# Reading a Nanobody Interface on RluA

The surface covered by this nanobody (VHH) consisted mostly of β-strands, where hydrophobic side chains lay among arginines and glutamates. It belonged to the bacterial dual-specificity RNA pseudouridine synthase RluA.

Target sequence: MPARPPAPPAAPADAPSDAPGPDGARSAVAAGRAAGASAPVPPLRYAPPQEPWLPVLLADDDALAVDKPAGLLTVPGRTPDLADCAEARARRLFPGALIVHRLDMDTSGALLMARNRRAQRILSLQFERRHVRKAYIARVRGQVADEAGEIDLPLICDWPNRPRQMVDHARGKPALTRWRVLAREDGATRLLLEPLTGRSHQLRVHMLAIGHPILGDRLYGGPEPGAERLQLHAWRLDFRHPRDGAHVRVEAPCPF

Starting nanobody: EVQLVESGGGLVQAGGSLRLSCAASGSTDIDTVRRWYRQAPGKQRELVASIVYFLPPTYVDSVKGRFTISRDNAENTLYLQMNSLKPEDTAVYYCWDARLFDLGAEYWGQGTQVTVSS

Predicted structure:
Amino acid sequence: MPARPPAPPAAPADAPSDAPGPDGARSAVAAGRAAGASAPVPPLRYAPPQEPWLPVLLADDDALAVDKPAGLLTVPGRTPDLADCAEARARRLFPGALIVHRLDMDTSGALLMARNRRAQRILSLQFERRHVRKAYIARVRGQVADEAGEIDLPLICDWPNRPRQMVDHARGKPALTRWRVLAREDGATRLLLEPLTGRSHQLRVHMLAIGHPILGDRLYGGPEPGAERLQLHAWRLDFRHPRDGAHVRVEAPCPF
Amino acid sequence: EVQLVESGGGLVQAGGSLRLSCAASGSTDIDTVRRWYRQAPGKQRELVASIVYFLPPTYVDSVKGRFTISRDNAENTLYLQMNSLKPEDTAVYYCWDARLFDLGAEYWGQGTQVTVSS
């Protein structure tokens, strides 16, 4: 029997990267206090970077990992002006490249892909069953007092204010983030973030919810985001190779 | 279980130098944050310097340019080179280690005394 065609990549647990949406009323920011009054965000014009174009971190017959630059969509948006994306760029280098998970447009770093449909099915299952270990580096506003912690807050889309997400204890889906201080800086804290689930904007909303929004966050960082790009980077992925089950680690250097 | 043992403290005149060492045993995992803290008599313990292998080290302002933190992963040892020492640097210096991927795994050394005479 021929293998069944793999489904289109399900949004892996570490997806999706949202295209910019219209400005909206309050979302996750309203959970505590009105910190940083929400000024309207100008309509975002999509201008993905051309340098670096798409650095390759690993490539063999089954697996492909790239270092996605910030400002580049993972998959194409709904209109032709949103066609440039990591998927499209990867297919120009490796025509059989297939998506197995996503990063937010403004998040940089390690993005894993499959080189064939068998590998796509195997890798997608690892994301679905949360067998992929993910580690991010972030710079957040302020001084984080504790050395480490967990954020266990359920998340849901704030539909009137798409693409924003928010904490919702009644209807939200489970979301869990572990974090640890890497370094303390003037006015900021550098953290290691380990998401154990993959909800939309999870790291960004979880850090906002504990009072330390990620610097450069145009949706959740208020009128003074504190950096020119989102200070969130997918630093490391640990997964099992689709051919033989060997442990593989991919690491993308943090650009900030 | 990780054990941390500091050495290299002592008495030195102002303007002098000391090098502190912190030997770690019980794990060779390099995925750690390592730091030096200090505590002067009657004061709270304060951060001096911090290092993780994939980022530049950081320092409290009062020691920038005078102190250098480094690590030797092969010898599993953390160092603090202290130059241009001042009497206000007088304290017990502590080594600290926390594992990146085990949130409860945080270890302290017993401390080494540094005394800077004027």
């Amino acid at each position: 029997m021929p293998a069944r065609p793999p489904a289109p990549p399900a949004a892996p647990a570490d997806a999706p990267s949202d295209a910019p949406g219209p400005d909206g009323a309050r979302s996750a920011v309203a959970a505590g206090r009105a910190a940083g009054a929400s000024a309207p965000v100008p309509p975002l014009r999509y201008a993905p970077p051309q340098e670096p174009w798409l650095p390759v971190l690993l490539a063999d017959d089954d697996a492909l990992a790239v270092d996605k630059p910030a400002g580049l969509l993972t998959v194409p948006g709904r209109t032709p002006d949103l066609a440039d994306c990591a998927e499209a760029r990867a297919r120009r280098l490796f025509p059989g490249a297939l998506i197995v998970h996503r990063l937010d447009m403004d998040t940089s770093g390690a993005l894993l892909m499959a080189r064939n449909r068998r590998a796509q099915r195997i890798l997608s299952l690892q994301f679905e069953r949360r067998h992929v270990r993910k580690a991010y580096i972030a710079r957040v506003r302020g001084q984080v007092a504790d050395e480490a912690g967990e954020i266990d807050l359920p998340l849901i889309c704030d539909w009137p204010n798409r693409p924003r997400q928010m904490v919702d204890h009644a209807r939200g889906k489970p979301a869990l983030t572990r974090w640890r201080v890497l370094a303390r800086e003037d006015g900021a804290t550098r953290l290691l973030l380990e998401p154990l689930t993959g909800r939309s904007h999870q790291l960004r909303v979880h850090m906002l919810a504990i009072g330390h929004p990620i610097l450069g966050d145009r949706l959740y960082g208020g009128p003074e985001p504190g950096a020119e790009r989102l200070q969130l980077h997918a630093w490391r992925l640990d997964f099992r190779h689709p051919r033989d089950g060997a442990h593989v680690r991919v690491e993308a250097p943090c650009p900030f | 279980e990780v054990q941390l043992v500091e050495s290299g403290g002592g008495l030195v005149q102002a303007g002098g130098s000391l090098r502190l060492s912190c030997a770690a045993s019980g794990s060779t995992d390099i995925d750690t944050v390592r730091r030096w803290y200090r505590q002067a008599p009657g004061k709270q313990r304060e951060l001096v310097a911090s290092i993780v292998y994939f980022l530049p080290p950081t320092y409290v302002d009062s020691v920038k340019g005078r102190f250098t933190i480094s690590r030797d992963n092969a010898e599993n040892t953390l160092y603090l080179q202290m130059n241009s020492l001042k009497p206000e640097d007088t304290a017990v210096y502590y080594c600290w280690d926390a594992r990146l991927f085990d949130l409860g795994a945080e270890y302290w050394g017993q401390g080494t005394q540094v005394t800077v005479s004027s």

All structures and binding outcomes here came from prediction, and none from measurement. Residues are numbered sequentially along each chain, without an antibody numbering scheme. Each round changed one nanobody residue in the baseline, the best design up to that point.

## 1. Leu103→Tyr

The predicted effect of Leu103→Tyr, in CDR3, was positive. Leucine had rested against the target's Ala148, Gly149 and Arg178, with a backbone hydrogen bond to Arg180. Tyrosine lay against Ala148, Arg178, Trp179 and Arg180 and hydrogen-bonded to Glu194, while the binder's Leu100 gained contact with the target's Trp235. A flat ring with a polar tip plausibly suited this mixed surface. Tyr103 entered the baseline.

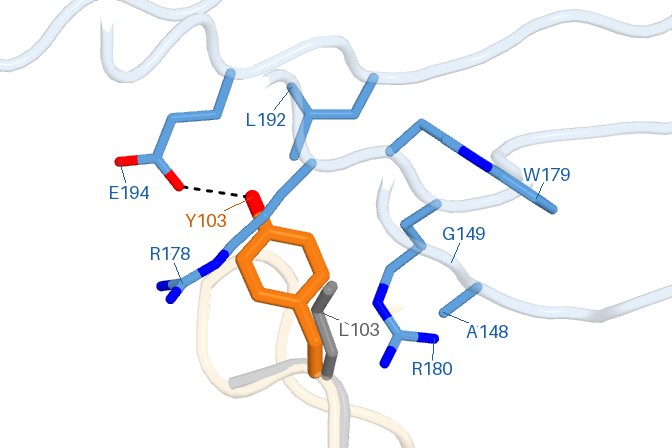
Leu103→Tyr near Ala148, Arg178, Trp179, Arg180 and Glu194, with the old side chain gray, the new one orange and target residues blue. Each close-up shows one of several predicted models, with close polar atoms joined by dashes; only those that persist from model to model count as bonds in the text.

## 2. Tyr103→Phe

Computed binding went down with Tyr103→Phe. Without the hydroxyl, the ring lost its bond to the target's Glu194 and its packing against Trp179 and Arg180, settling on leucine's former neighbors. The hydroxyl therefore seemed to help position the ring, and tyrosine stayed.

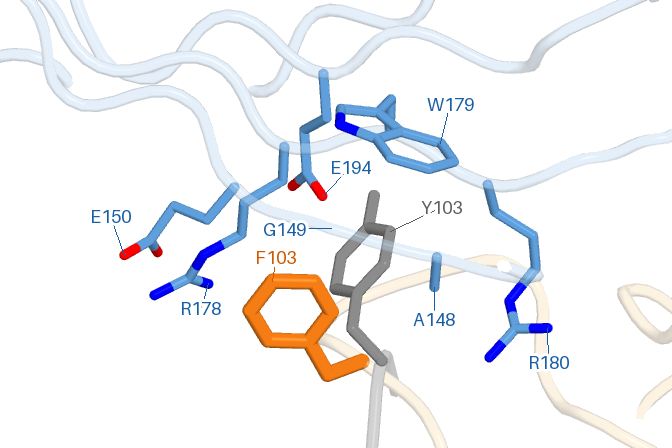
Tyr103→Phe beside the target's Arg178, Trp179, Arg180 and Glu194.

## 3. Phe101→Val

Phe101→Val, also in CDR3, was computed to be strongly unfavorable. Phenylalanine had covered the target's Ala135, Leu192 and Glu194, whereas the variant could not be placed reliably. Short, branched valine probably could not span that patch.

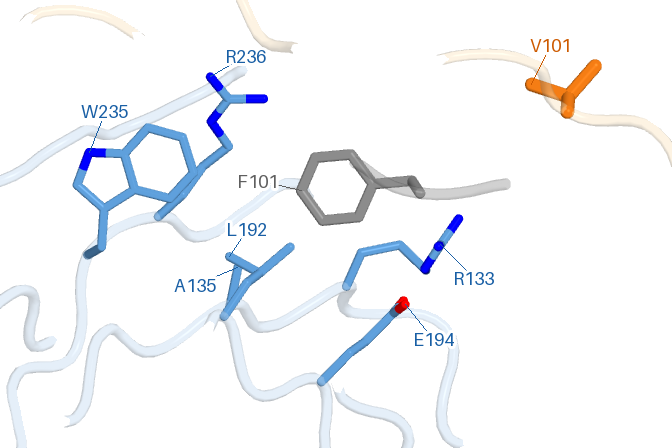
Phe101→Val overlaid on the baseline pose, near the target's Ala135, Leu192 and Glu194.

## 4. Phe101→Gln

With Phe101→Gln, computed binding fell sharply, and no dependable pose emerged. Glutamine reaches further than valine but brings a polar amide to the target's Ala135 and Leu192. Together, the two substitutions suggested a need for both bulk and hydrophobicity, and Phe101 remained.

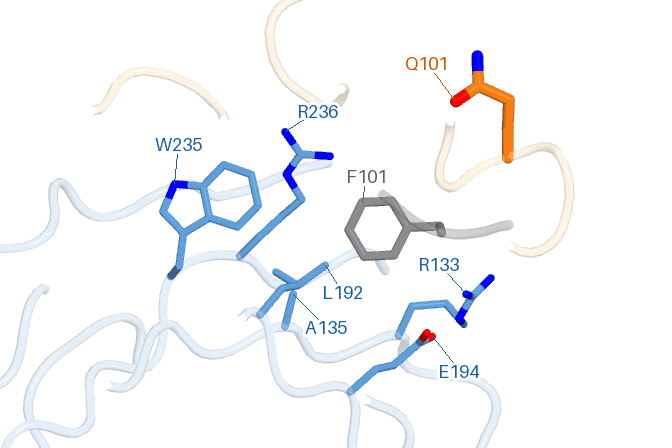
Phe101→Gln superimposed on the baseline pose, with the target's Ala135, Leu192 and Glu194.

## 5. Tyr103→Trp

Tyr103→Trp had a large negative predicted effect, leaving the binder's placement uncertain. The bigger indole may have fitted poorly along the target's Arg178 and Arg180, and it had no hydroxyl to offer Glu194. The change was dropped.

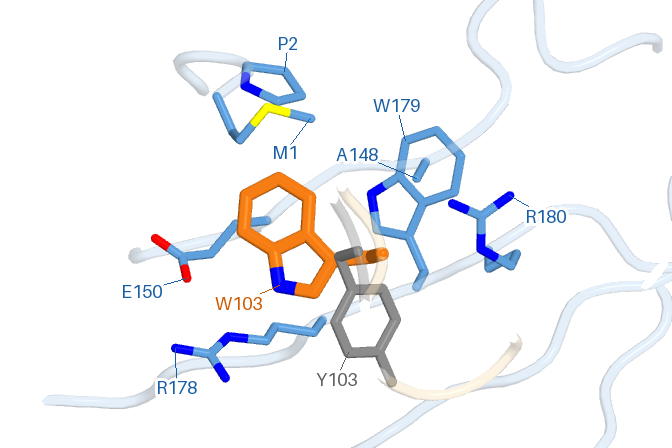
Tyr103→Trp near the target's Ala148, Arg178, Trp179 and Arg180.

## 6. Thr58→His

Computed binding went up with Thr58→His, in CDR2. Threonine had only grazed the target's Ala183 and Arg184. Histidine nestled against both, reached Glu185 and hydrogen-bonded to the Arg184 backbone. Its longer, polar side chain apparently closed a gap, and His58 joined the baseline.

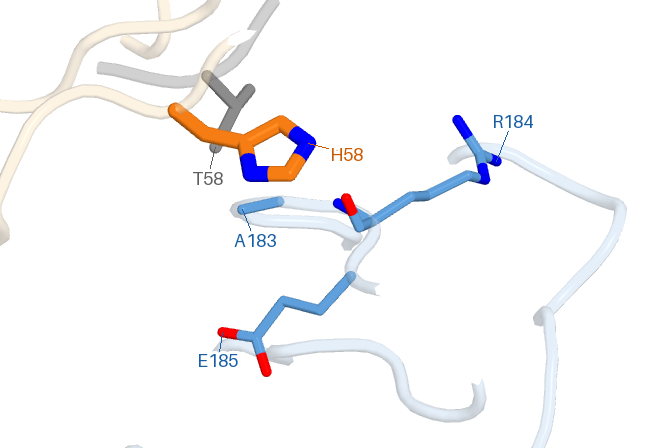
Thr58→His alongside the target's Ala183, Arg184 and Glu185.

## 7. Tyr103→His

The predicted effect of Tyr103→His was strongly negative. Histidine kept only the target's Arg178 as a partner, apparently too short to bond with Glu194. The binder's Leu100 also lost Trp235, and its Asp102 lost a backbone hydrogen bond to Arg180, suggesting that position 103 supported the surrounding loop. Tyrosine was retained.

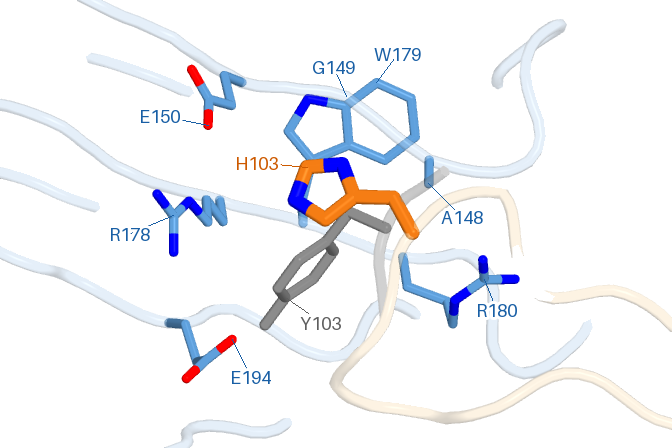
Tyr103→His with the target's Arg178, Arg180 and Glu194.

## 8. Val52→Thr

Val52→Thr, in CDR2, was computed to be favorable. Valine had made no consistent target contact, and the similarly shaped but more polar threonine merely brushed Leu182. Meanwhile, the binder's Tyr53 gained packing against the target's Glu251, and its Val33 lost packing against Leu182. A small loop adjustment was possible, but the contacts did not clearly explain the gain. Thr52 was carried forward.

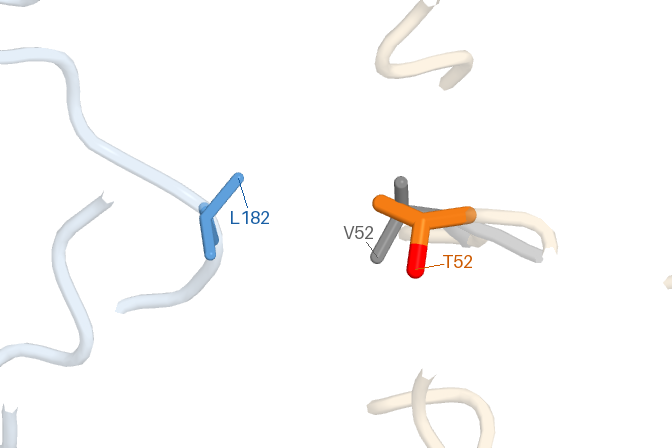
Val52→Thr near the target's Leu182.

## 9. Tyr53→Phe

Computed binding dropped steeply with Tyr53→Phe. This CDR2 tyrosine had leaned on the target's Trp235 and Glu251 and hydrogen-bonded to Arg236 and Glu251. Removing just its hydroxyl left no trustworthy pose, implying that those polar links helped anchor the loop. The baseline stood.

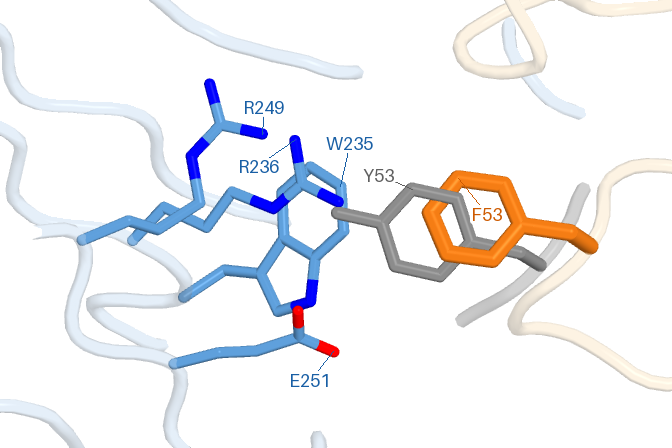
Tyr53→Phe among the target's Trp235, Arg236 and Glu251.

## 10. Leu55→Ser

For Leu55→Ser, in CDR2, the predicted effect was heavily negative. Leucine had fitted against the target's Leu182, Arg190 and Cys254, but the variant had no well-defined position. Small, polar serine presumably could not replace that nonpolar packing, so leucine stayed.

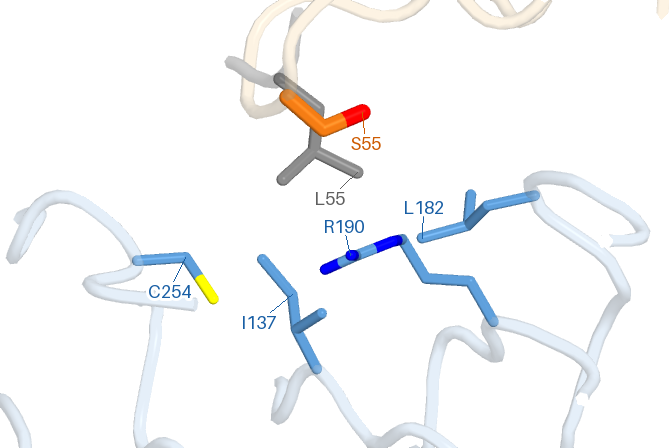
Leu55→Ser laid onto the baseline pose, near the target's Leu182, Arg190 and Cys254.

## 11. Val33→Lys

Val33→Lys, in CDR1, was computed to be highly unfavorable and was discarded. Valine had sat lightly against the target's Arg180, Val181 and Leu182; with lysine, no convincing complex formed. A long, positive side chain may have crowded the interface or repelled Arg180. Light contact did not guarantee a tolerant position.

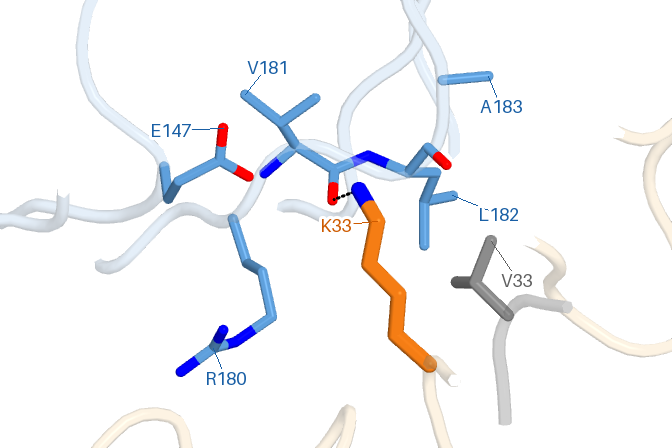
Val33→Lys facing the target's Arg180, Val181 and Leu182.

## 12. Arg35→Lys

The CDR1 change Arg35→Lys sent computed binding down. Both residues formed a salt bridge with the target's Glu147 and lay near the like-charged Arg184, but only arginine hydrogen-bonded to the Val181 backbone. Its branched guanidinium group could apparently serve both partners at once, and it was kept.

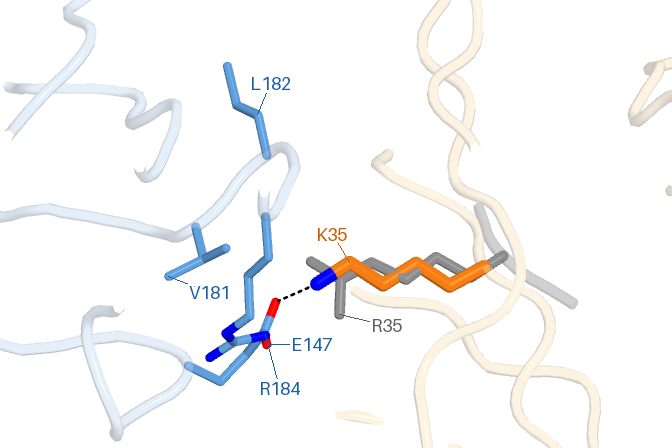
Arg35→Lys near the target's Glu147, Val181 and Arg184.

## 13. Tyr103→Lys

Tyr103→Lys had a negative predicted effect. Lysine left tyrosine's site for the target's Gly149 and Glu150. The binder's Asp102 gained salt bridges to Arg133 and Arg178 and a backbone bond to Glu194, but lost its backbone bond to Arg180, while Leu100 lost Trp235. The new charge pairs seemingly fell short of compensating, so the baseline held.

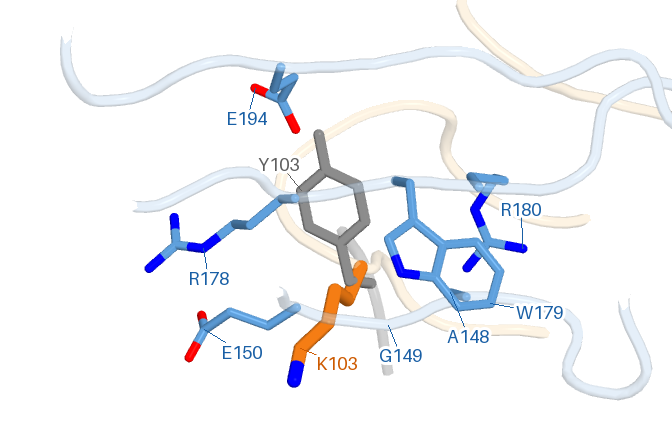
Tyr103→Lys with the target's Gly149, Glu150, Arg178 and Glu194.

## 14. Leu100→Met

Leu100→Met, in CDR3, lowered computed binding greatly and was set aside. Leucine had touched the target's Leu192 and Trp235, with a backbone hydrogen bond to Arg180. Methionine kept Leu192 and reached Leu182 but lost the others. Elsewhere in the binder, Val33 regained Leu182, but Arg35 lost its bond to Val181, and Tyr53 and His58 lost packing against Glu251 and Ala183, respectively. Leucine's branched shape probably helped seat the whole interface.

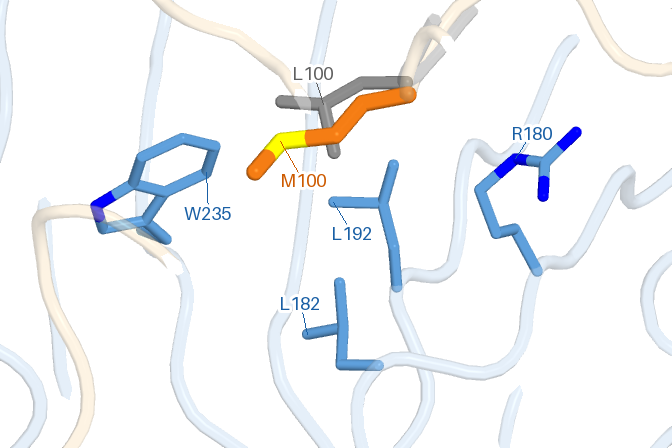
Leu100→Met among the target's Arg180, Leu182, Leu192 and Trp235.

## 15. Tyr53→Met

The predicted effect of Tyr53→Met was severely negative, with no credible pose. Methionine offered neither a ring for the target's Trp235 nor a hydroxyl for Arg236 and Glu251. As with phenylalanine, hydrophobicity alone appeared insufficient, and Tyr53 remained.

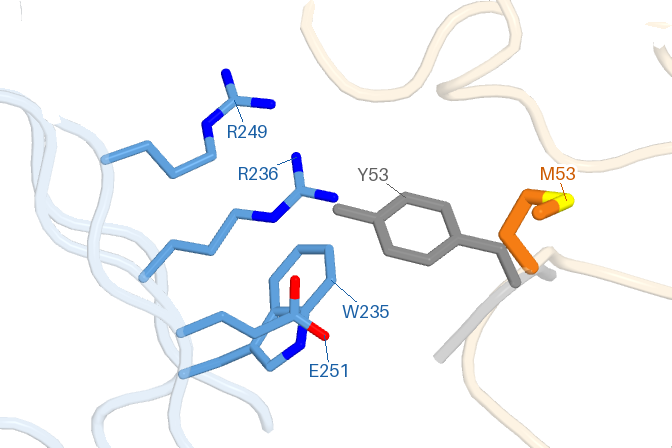
Tyr53→Met beside the target's Trp235, Arg236 and Glu251.

## The resulting design

The best design carried Val52→Thr/Thr58→His/Leu103→Tyr. Its computed binding was far better than that of the start, although the modelled interface was only moderately confident.

Final nanobody: EVQLVESGGGLVQAGGSLRLSCAASGSTDIDTVRRWYRQAPGKQRELVASITYFLPPHYVDSVKGRFTISRDNAENTLYLQMNSLKPEDTAVYYCWDARLFDYGAEYWGQGTQVTVSS

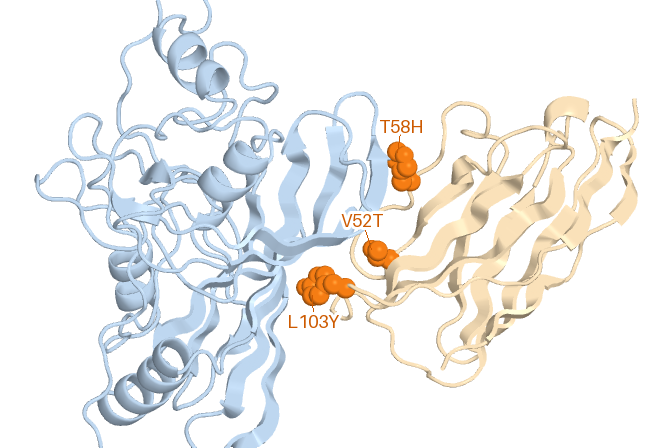
The final complex, with the target pale blue, the binder pale orange and the changed side chains as orange spheres.

## What this target wants from a binder

The predictions favored a hydrophobic center, with the binder's Leu55, Leu100 and Phe101 covering the target's Leu182, Leu192, Trp235 and Ala135. The binder's Phe54 also packed there, though it was never varied.

Around that center, they favored polar groups with the right reach. The binder's Tyr53 bonded to Arg236 and Glu251, Tyr103 to Glu194, His58 to the Arg184 backbone, and Arg35 to Glu147 and the Val181 backbone. Threonine was preferred to valine at binder position 52, for unclear reasons. The binder's Asp31, also untested, paired with Arg236 and Arg249, while the CDR3 backbone bonded to Arg180.

The predictions argued against replacing either of those tyrosines, putting smaller or polar residues at 55 or 101, and placing lysine at 33. Even conservative swaps, methionine at 100 and lysine at 35, were computed to be unfavorable, suggesting that this surface selected for shape and hydrogen-bond geometry as well as hydrophobicity and charge.